# Substitutions in a minibinder against a putative ATPase

The target was a putative ATPase from Actinomycetes.

Target sequence: MAAEVPLRKLEVRGLTSLSHAVLELSSSVTLLVGPNGAGKSNVVDAFEWLGRIIDRQLNDTLVTRGGFAGLLHRPTDPSRTPEAIELEVWGDWKRDVSNGYRVEVAASTDDTGIVRETMLLHDRARYPRPYTTELGAARESRLRAEAEQEAKAAYVLSVVAGCRVFHFDDTSADAPVKRRIDPADNLTLAPDARNLAAVLLRLRSADPTSYRRIVRTVRTVAPYFDDFVLETEGNSIRLRWRERGLDSVFSADNLSDGTLRFVCLAVLLLQDNAPGTIVLDEPELGLHPFAIHQLAALLRRAAKDRRVVAATQSVTLLEQFSVEEVAIVERTGAGTQIQRPDPAALEEWLADYSLGELWEKNLLGGRPRPDDSPRVVS

Starting binder sequence: MRRFRRLFNFDPKNPEEEMDELEEDYEELMRAQKNYEDDPDSPEYKDAKKLLKEFEKALSKAFRKYLE

Backbone model:
């Protein structure tokens, strides 16, 4: 499978709290930081929605979200209500060429949605402005079908499909990661980790170095963990493991919730077929402080050759990163805004305080201030 | 105490062997803490817990080198 192109930019108009939000992904790791209700999850949802749109799941999503009206931005002044939702992404420059994708979603006459898709290409060595190719309007995305026929569409698809949102917070008895799965569904970890056992089985034979790293990574937070037990049972496989010094085989239910989530994160961040852009929503929840330190190391390693975006409120996680890796998410009367701190404006404070201390003191912006402390904007 | 000296001298020429030894030490420390878990106010449990925290700091440094 060809390497997926990391994103350099997301622009969103008219989606939930996002009137007009721009996120540039110039650093390898981006932490989206802000209080509950600021719109961090709405930014994560924009990434996830792009994936669902290109997978022809727009109208299924609308049913579960209360129709188009449930997703559309509703400003305080109703005369400013947008007519459509627009999402646009751009991939990293490969030399002087960048591929992008724009989709506009509007309501049809019957509570269903219509997409209008545009492929974008910018060759900055030859042209000052991007070239656009319209795919037109349809009930569901045509991008994947077009990519089977045209190389331009395949490059655009590699940008959009290469951005994936992962959710590992479900550790209930019915969690997808605990279910039996087809062993053939093994190319890359699914967004909900449902195929975790199948991916591990493939890695054990096809990339034993990555497999060994995953096992050792899990052992740093769960020293009793010896190895996974990855045997097919009929036409299916499920996640099982054994403890050091014991012959007994345990199921995923015997892992603590935090350890199970950490296993999912370790596989995601150490697998051989990781996406070009990885998006995580509060990946640190439920992890002990030492596991959060290990998570930061995994995020940094993954980010050497891809983009990693994580929405977080964890001071422990935030302290592992630099101010250049932070994007502040605030909700104002104009909707959710995303801004980067200005390192120069914070230079004196950073001489005496860690990034986590500045967040706790409400000096990064995005939290109410009880005194006249400086506010940081980019 | 003796085992922590080995962590400060992680040998990148034999990374798998170094990690094997660290993992054995880690499990041994966890078992030692478990021996006193029924009395969490005891000096023995508190000492084992402190030693484990010190080991985890050294383990994190060694493991970062292993991943690189």
């Amino acid at each position: 499978m060809a390497a997926e192109v990391p994103l350099r930019k997301l622009e969103v108009r008219g989606l939930t709290s996002l009137s007009h939000a721009v996120l540039e992904l110039s650093s390898s790791v981006t932490l989206l930081v802000g209080p509950n209700g600021a719109g961090k999850s709405n930014v994560v949802d924009a990434f996830e929605w792009l994936g669902r749109i290109i997978d022809r799941q727009l109208n299924d999503t609308l049913v579960t979200r209360g129709g188009f009206a449930g997703l559309l931005h509703r400003p305080t002044d109703p005369s400013r209500t947008p007519e459509a939702i627009e999402l646009e992404v751009w991939g990293d420059w490969k030399r002087d060429v960048s591929n992008g994708y724009r989709v506009e979603v509007a309501a049809s006459t019957d509570d269903t949605g219509i997409v209008r898709e545009t492929m974008l290409l910018h060759d900055r060595a030859r042209y000052p402005r991007p070239y656009t190719t319209e795919l037109g309007a349809a009930r569901e995305s045509r991008l994947r079908a077009e990519a089977e026929q045209e190389a331009k569409a395949a490059y655009v698809l590699s940008v959009v499909a290469g951005c994936r949102v992962f959710h590992f917070d479900d550790t209930s008895a019915d969690a997808p990661v605990k279910r039996r799965i087809d062993p053939a569904d093994n190319l890359t970890l699914a967004p909900d980790a449902r195929n975790l056992a199948a991916v591990l089985l493939r890695l054990r034979s096809a990339d034993p170095t990555s497999y060994r790293r995953i096992v050792r990574t899990v052992r740093t937070v769960a020293p009793y963990f010896d190895d996974f037990v990855l045997e097919t049972e009929g036409n299916s496989i499920r996640l099982r493991w054994r403890e050091r010094g014991l012959d007994s085989v345990f199921s995923a239910d015997n892992l603590s919730d935090g350890t199970l989530r950490f296993v999912c994160l370790a596989v995601l961040l150490l697998q051989d077929n990781a996406p070009g852009t990885i998006v995580l929503d509060e990946p640190e929840l439920g992890l002990h402080p030492f596991a959060i330190h290990q998570l930061a190391a995994l995020l940094r390693r993954a980010a050497k050759d891809r983009r990693v975006v994580a929405a977080t409120q964890s001071v422990t996680l935030l302290e592992q990163f630099s101010v250049e890796e932070v994007a502040i998410v605030e909700r104002t009367g104009a909707g959710t805004q995303i801004q980067r701190p200005d390192p120069a404006a914070l230079e004196e404070w950073l001489a005496d305080y860690s990034l986590g201390e500045l967040w706790e003191k409400n000096l990064l912006g995005g939290r109410p201030r009880p005194d006249d402390s400086p506010r940081v904007v980019s | 105490m003796r085992r922590f000296r080995r962590l400060f001298n992680f040998d990148p020429k034999n990374p798998e062997e170094e990690m094997d030894e660290l993992e054995e030490d880690y499990e041994e420390l966890m078992r030692a803490q478990k021996n006193y878990e029924d009395d969490p106010d005891s000096p023995e449990y508190k000492d084992a817990k402190k030693l484990l925290k010190e080991f985890e700091k050294a383990l994190s440094k060694a493991f970062r080198k292993y991943l690189e």

All structures and binding effects described here came from computation, and none was measured.

## Step 1: D25Y+E27F

Substituting D25Y+E27F in the binder's second helix gave a better predicted binder, which became the running best. Binder E27 had rested against target R244 and formed a salt bridge with it. F27 still lay against R244 and also reached target Y224, although binder E23 lost its own salt bridge to R244.

An aromatic ring can cover both a tyrosine and the flat end of an arginine, which may have outweighed the lost charge pairs. Position 25 made no lasting target contact in either form, so E27F was the likelier contributor, but the two were not tested apart.

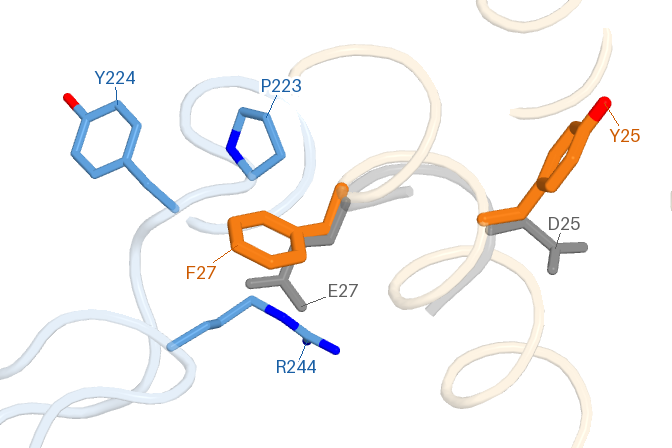
Binder substitutions E27F and D25Y with target P223, Y224 and R244, showing old side chains in gray, new ones in orange and target residues in blue. Only one of the repeated predictions is pictured each time, with dashes for its possible hydrogen bonds; the text goes by what most predictions agree on, which may be fewer bonds.

## Step 2: F27D+Y66Q

With F27D+Y66Q, predicted binding was far weaker, and the pair was dropped. Binder position 27 gave up its packing against target Y224 and R244 for a hydrogen bond to H288. In the binder's third helix, Y66 had lain against target R213 and R216, whereas Q66 hydrogen-bonded to T217 and Q294.

The whole binder moved, and its E16 lost the salt bridges to target R212 and R216. Small polar groups apparently could not hold the arrangement that the rings had supported, though either substitution could have been mainly responsible.

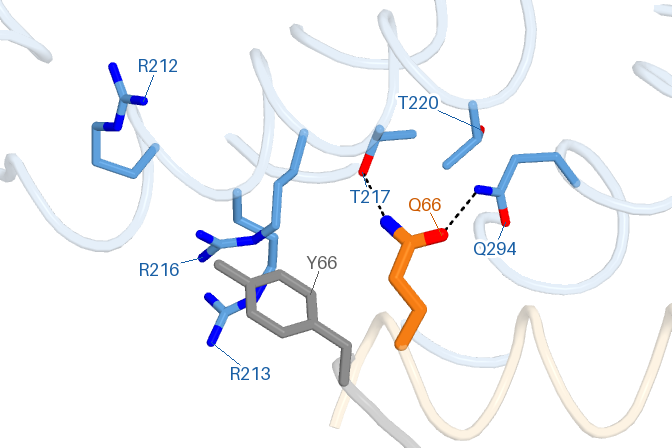
Binder substitution Y66Q with target residues including R213, R216, T217 and Q294.

## Step 3: E16D+M19G+Y26V+Y66I

The calculation strongly disfavored E16D+M19G+Y26V+Y66I, so the running best stood. Beforehand, binder E16 had paired with target R212 and R216, while binder M19 and Y66 had both leaned on R216, the latter on R213 too. Binder Y26 had covered target T220 and P223 and hydrogen-bonded to the T220 backbone.

The variant could not be placed reliably on the target, leaving its contacts unknown. Every substitution shortened a side chain, and glycine also tends to destabilize helices, so lost packing and a less stable second helix were both plausible causes.

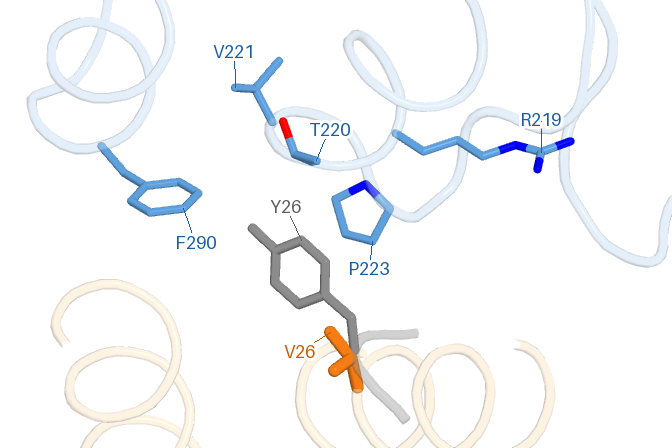
Binder substitution Y26V, overlaid on the earlier design's pose, with target R219, T220, V221, P223 and F290.

## Step 4: E68Q

E68Q left predicted binding essentially unchanged and was not kept. This residue, in the loop at the binder's C-terminus, only grazed target K304 as either glutamate or glutamine, which suggested that its charge mattered little. Binder S60 also lost its packing against target F290, at no evident cost.

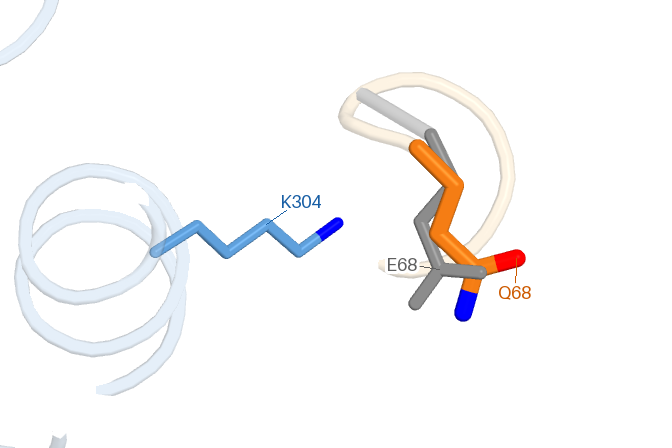
Binder substitution E68Q beside target K304.

## Step 5: E24I

The E24I variant was a poorer predicted binder and was set aside. Both side chains, on the binder's second helix, made only glancing contact with target R244. Elsewhere, a backbone hydrogen bond between binder E16 and target R216 disappeared.

These contacts did not clearly explain the loss. A negative charge near the arginine may have helped at a distance, or the branched, hydrophobic isoleucine may have suited this helical position poorly.

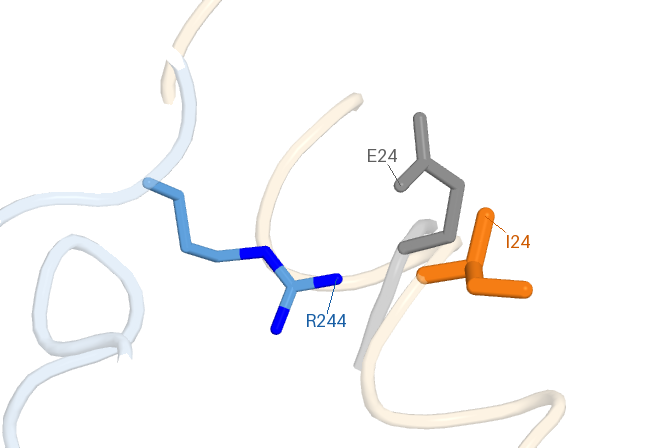
Binder substitution E24I beside target R244.

## Step 6: M19L+Y26R

M19L+Y26R, both in the second helix, was expected to reduce affinity and was not carried forward. Binder L19 lay against target R216 as methionine had. Binder R26 preserved the hydrogen bond to the target's T220 backbone and the contact with P223, but no longer packed against T220. Binder E23 also let go of target R216, and new packing by binder F63 and L67 did not make up the difference.

One reading was that position 26 needed a ring more than a hydrogen bond, and that a positive charge was unwelcome on this arginine-rich surface. A cost from M19L could not be excluded.

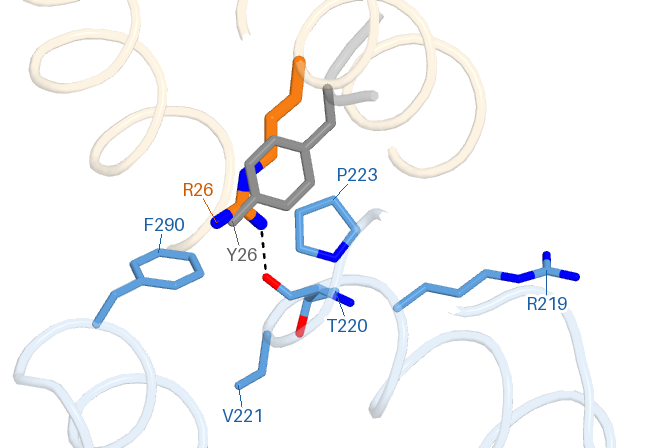
Binder substitution Y26R with target R219, T220, V221, P223 and F290.

## Step 7: M30W

M30W brought a predicted gain and joined D25Y+E27F in the running best. Binder M30, on the second helix, had touched only target P223, whereas W30 spanned both P223 and Y224 in the same target loop.

Because this substitution came alone, the gain could be assigned to it. The broad indole probably covered the proline and tyrosine rings more fully than a slender, flexible methionine could.

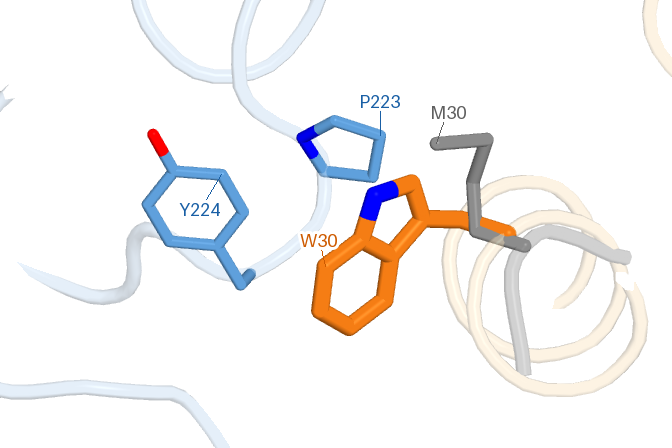
Binder substitution M30W with target P223 and Y224.

## Step 8: F27A+E56A

F27A+E56A made no appreciable difference to predicted affinity, and the running best was retained. Binder A27 merely brushed target P223 and R244, where F27 had packed against Y224 and R244. On the third helix, binder A56 met target F290 as E56 had, while binder L67 lost its backbone hydrogen bond to target R301.

Removing the ring cost less than step 1 might have suggested. Perhaps binder W30, now covering target Y224, had made it partly redundant, or perhaps the two substitutions offset each other.

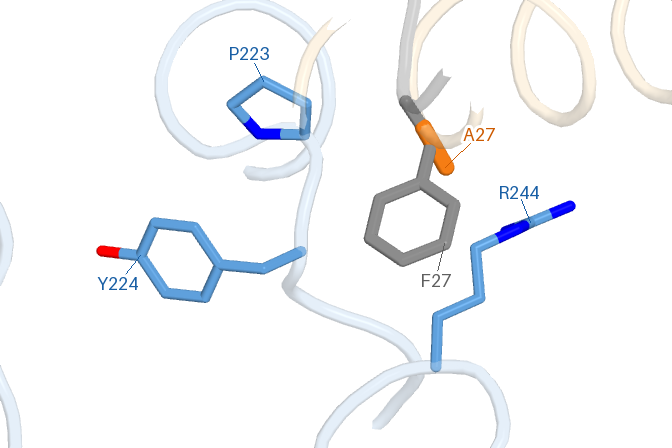
Binder substitution F27A with target P223, Y224 and R244.

## Step 9: E16D

The calculation was indifferent to E16D, which was not adopted. The shorter aspartate on the binder's second helix kept the salt bridges to target R212 and R216, losing only the backbone hydrogen bond to R216. Charge therefore seemed more important than reach, and E16D alone was unlikely to explain the large loss in step 3.

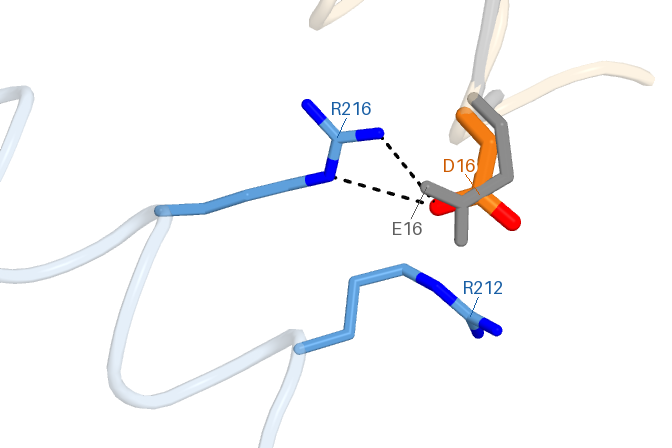
Binder substitution E16D with target R212 and R216.

## Step 10: D20T+A58V+S60T+F63L

Predicted binding was stronger with D20T+A58V+S60T+F63L, and all four entered the running best. On the second helix, binder T20 hydrogen-bonded to target R216 in place of the D20 salt bridge. On the third, binder T60 hydrogen-bonded to target Q294, where S60 had rested on F290. Binder F63 had contacted target R216, T217 and T220, while L63 sat against T217 and Q294. Position 58 had no consistent target contact before or after.

Binder L67 also gained contact with target L270, and binder L59 left target T220. The smaller leucine at 63 may have let the third helix settle more comfortably, but no single substitution could be credited.

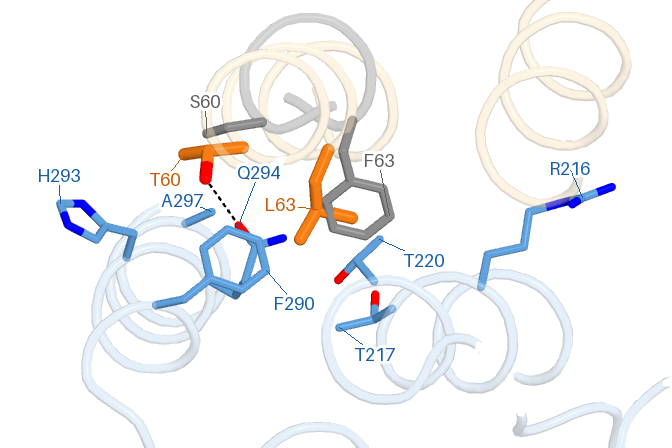
Binder substitutions F63L and S60T with target residues including R216, T217, T220, F290 and Q294.

## Step 11: W30I+Y66F

W30I+Y66F produced a predicted loss and was discarded. Binder I30 still touched target P223 and Y224, and binder F66 still lay against target R213 and R216. Binder L59 even regained target T220, so the contacts alone did not account for the result.

Isoleucine may have covered the loop less fully than tryptophan, or the tyrosine hydroxyl may have suited the polar surroundings of the arginines. Touching the same partners need not mean fitting them equally well.

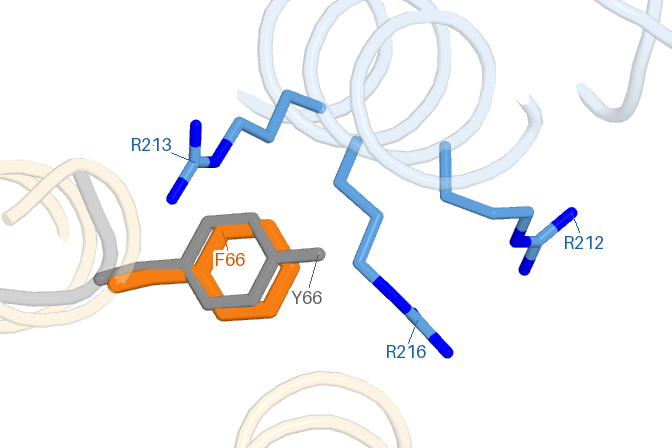
Binder substitution Y66F with target R212, R213 and R216.

## Step 12: Y26H

After Y26H, predicted affinity was about the same, and the running best kept its tyrosine. Binder H26 packed against target T220 and P223 without the hydrogen bond to the T220 backbone, and binder L63 picked up contact with T220.

This complemented step 6, in which arginine had kept the hydrogen bond but lost some packing. Together they suggested that ring packing was the more valuable feature.

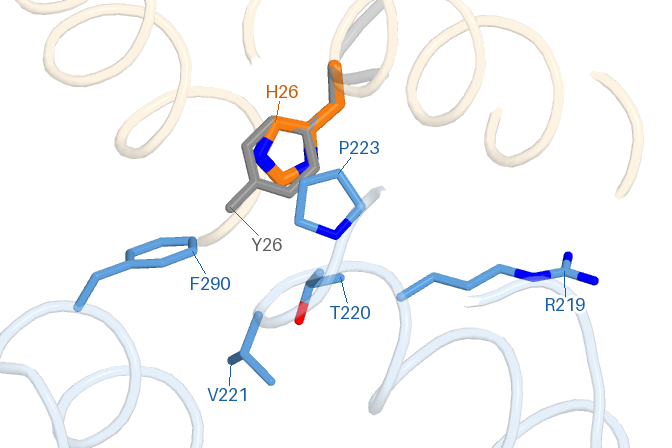
Binder substitution Y26H with target R219, T220, V221, P223 and F290.

## Step 13: E56Q

E56Q was neutral in the calculation and was left out. Binder Q56 rested against target F290 as glutamate had, although binder L59 lost its contact with that ring. Since alanine had also reached F290 in step 8, this contact appeared to require neither a charge nor a long side chain.

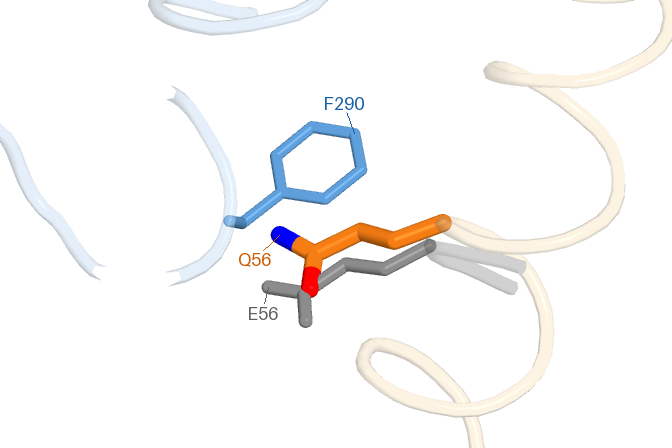
Binder substitution E56Q beside target F290.

## Step 14: E24D+F27W

With E24D+F27W, predicted binding held roughly level, so the running best did not change. Binder D24 formed a salt bridge with target R244, which E24 had only skimmed. Binder W27 added target P223 to the Y224 and R244 contacts of F27, and binder E23 gained a backbone hydrogen bond to R244.

The extra contacts brought no clear predicted benefit. Surface salt bridges often repay little more than the cost of shedding water, and binder Y26 and W30 may already have covered target P223 adequately.

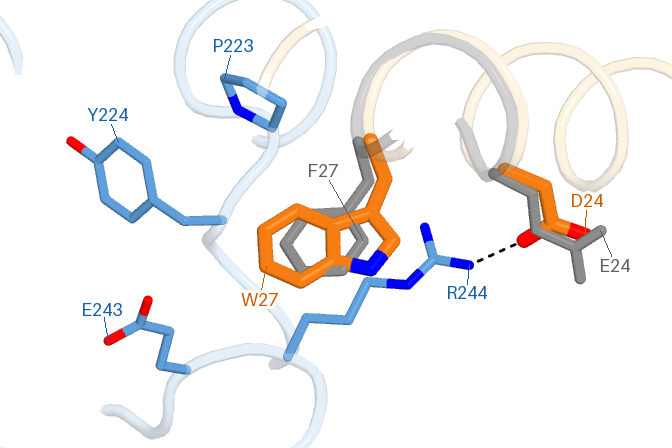
Binder substitutions F27W and E24D with target P223, Y224, E243 and R244.

## The final design: D20T+D25Y+E27F+M30W+A58V+S60T+F63L

The best design overall emerged from step 10 and included the substitutions from steps 1 and 7. It was a far better predicted binder than the starting design, with a confidently modelled interface.

Final binder sequence: MRRFRRLFNFDPKNPEEEMTELEEYYFELWRAQKNYEDDPDSPEYKDAKKLLKEFEKVLTKALRKYLE

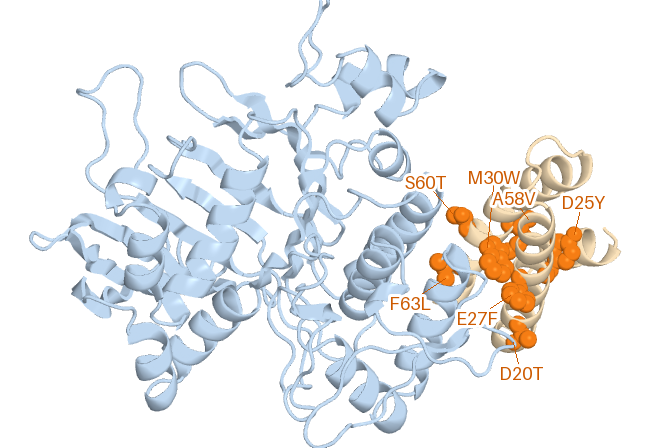
The whole final complex, with the target in pale blue, the binder in pale orange and side chains that differ from the start as orange spheres.

## What the predictions favored for this target

Around target T220, P223, Y224 and R244, the predictions favored rings on the binder's second helix. Tryptophan at 30 had the clearest support, and tyrosine or histidine served at 26. Position 27 accepted phenylalanine or tryptophan, and even alanine alongside E56A once W30 was present.

Target R212, R216 and R219 were met by acidic binder residues at 16 and 23, with either acid sufficient at 16. Binder M19, T20 and Y66 also gathered around R216. Every variant that replaced M19 or Y66 was disfavored, although neither was changed alone. On the third helix, the favored combination placed binder T60 and L63 against target Q294, with binder L67 reaching target L270. Binder positions 56 and 68 tolerated losing their charge.

The calculations argued against isoleucine at binder position 24 and, less directly, against arginine at 26, aspartate at 27 or isoleucine at 30. The largest predicted losses came from variants that replaced two interface rings at once with smaller, non-aromatic side chains, making that the main change to avoid.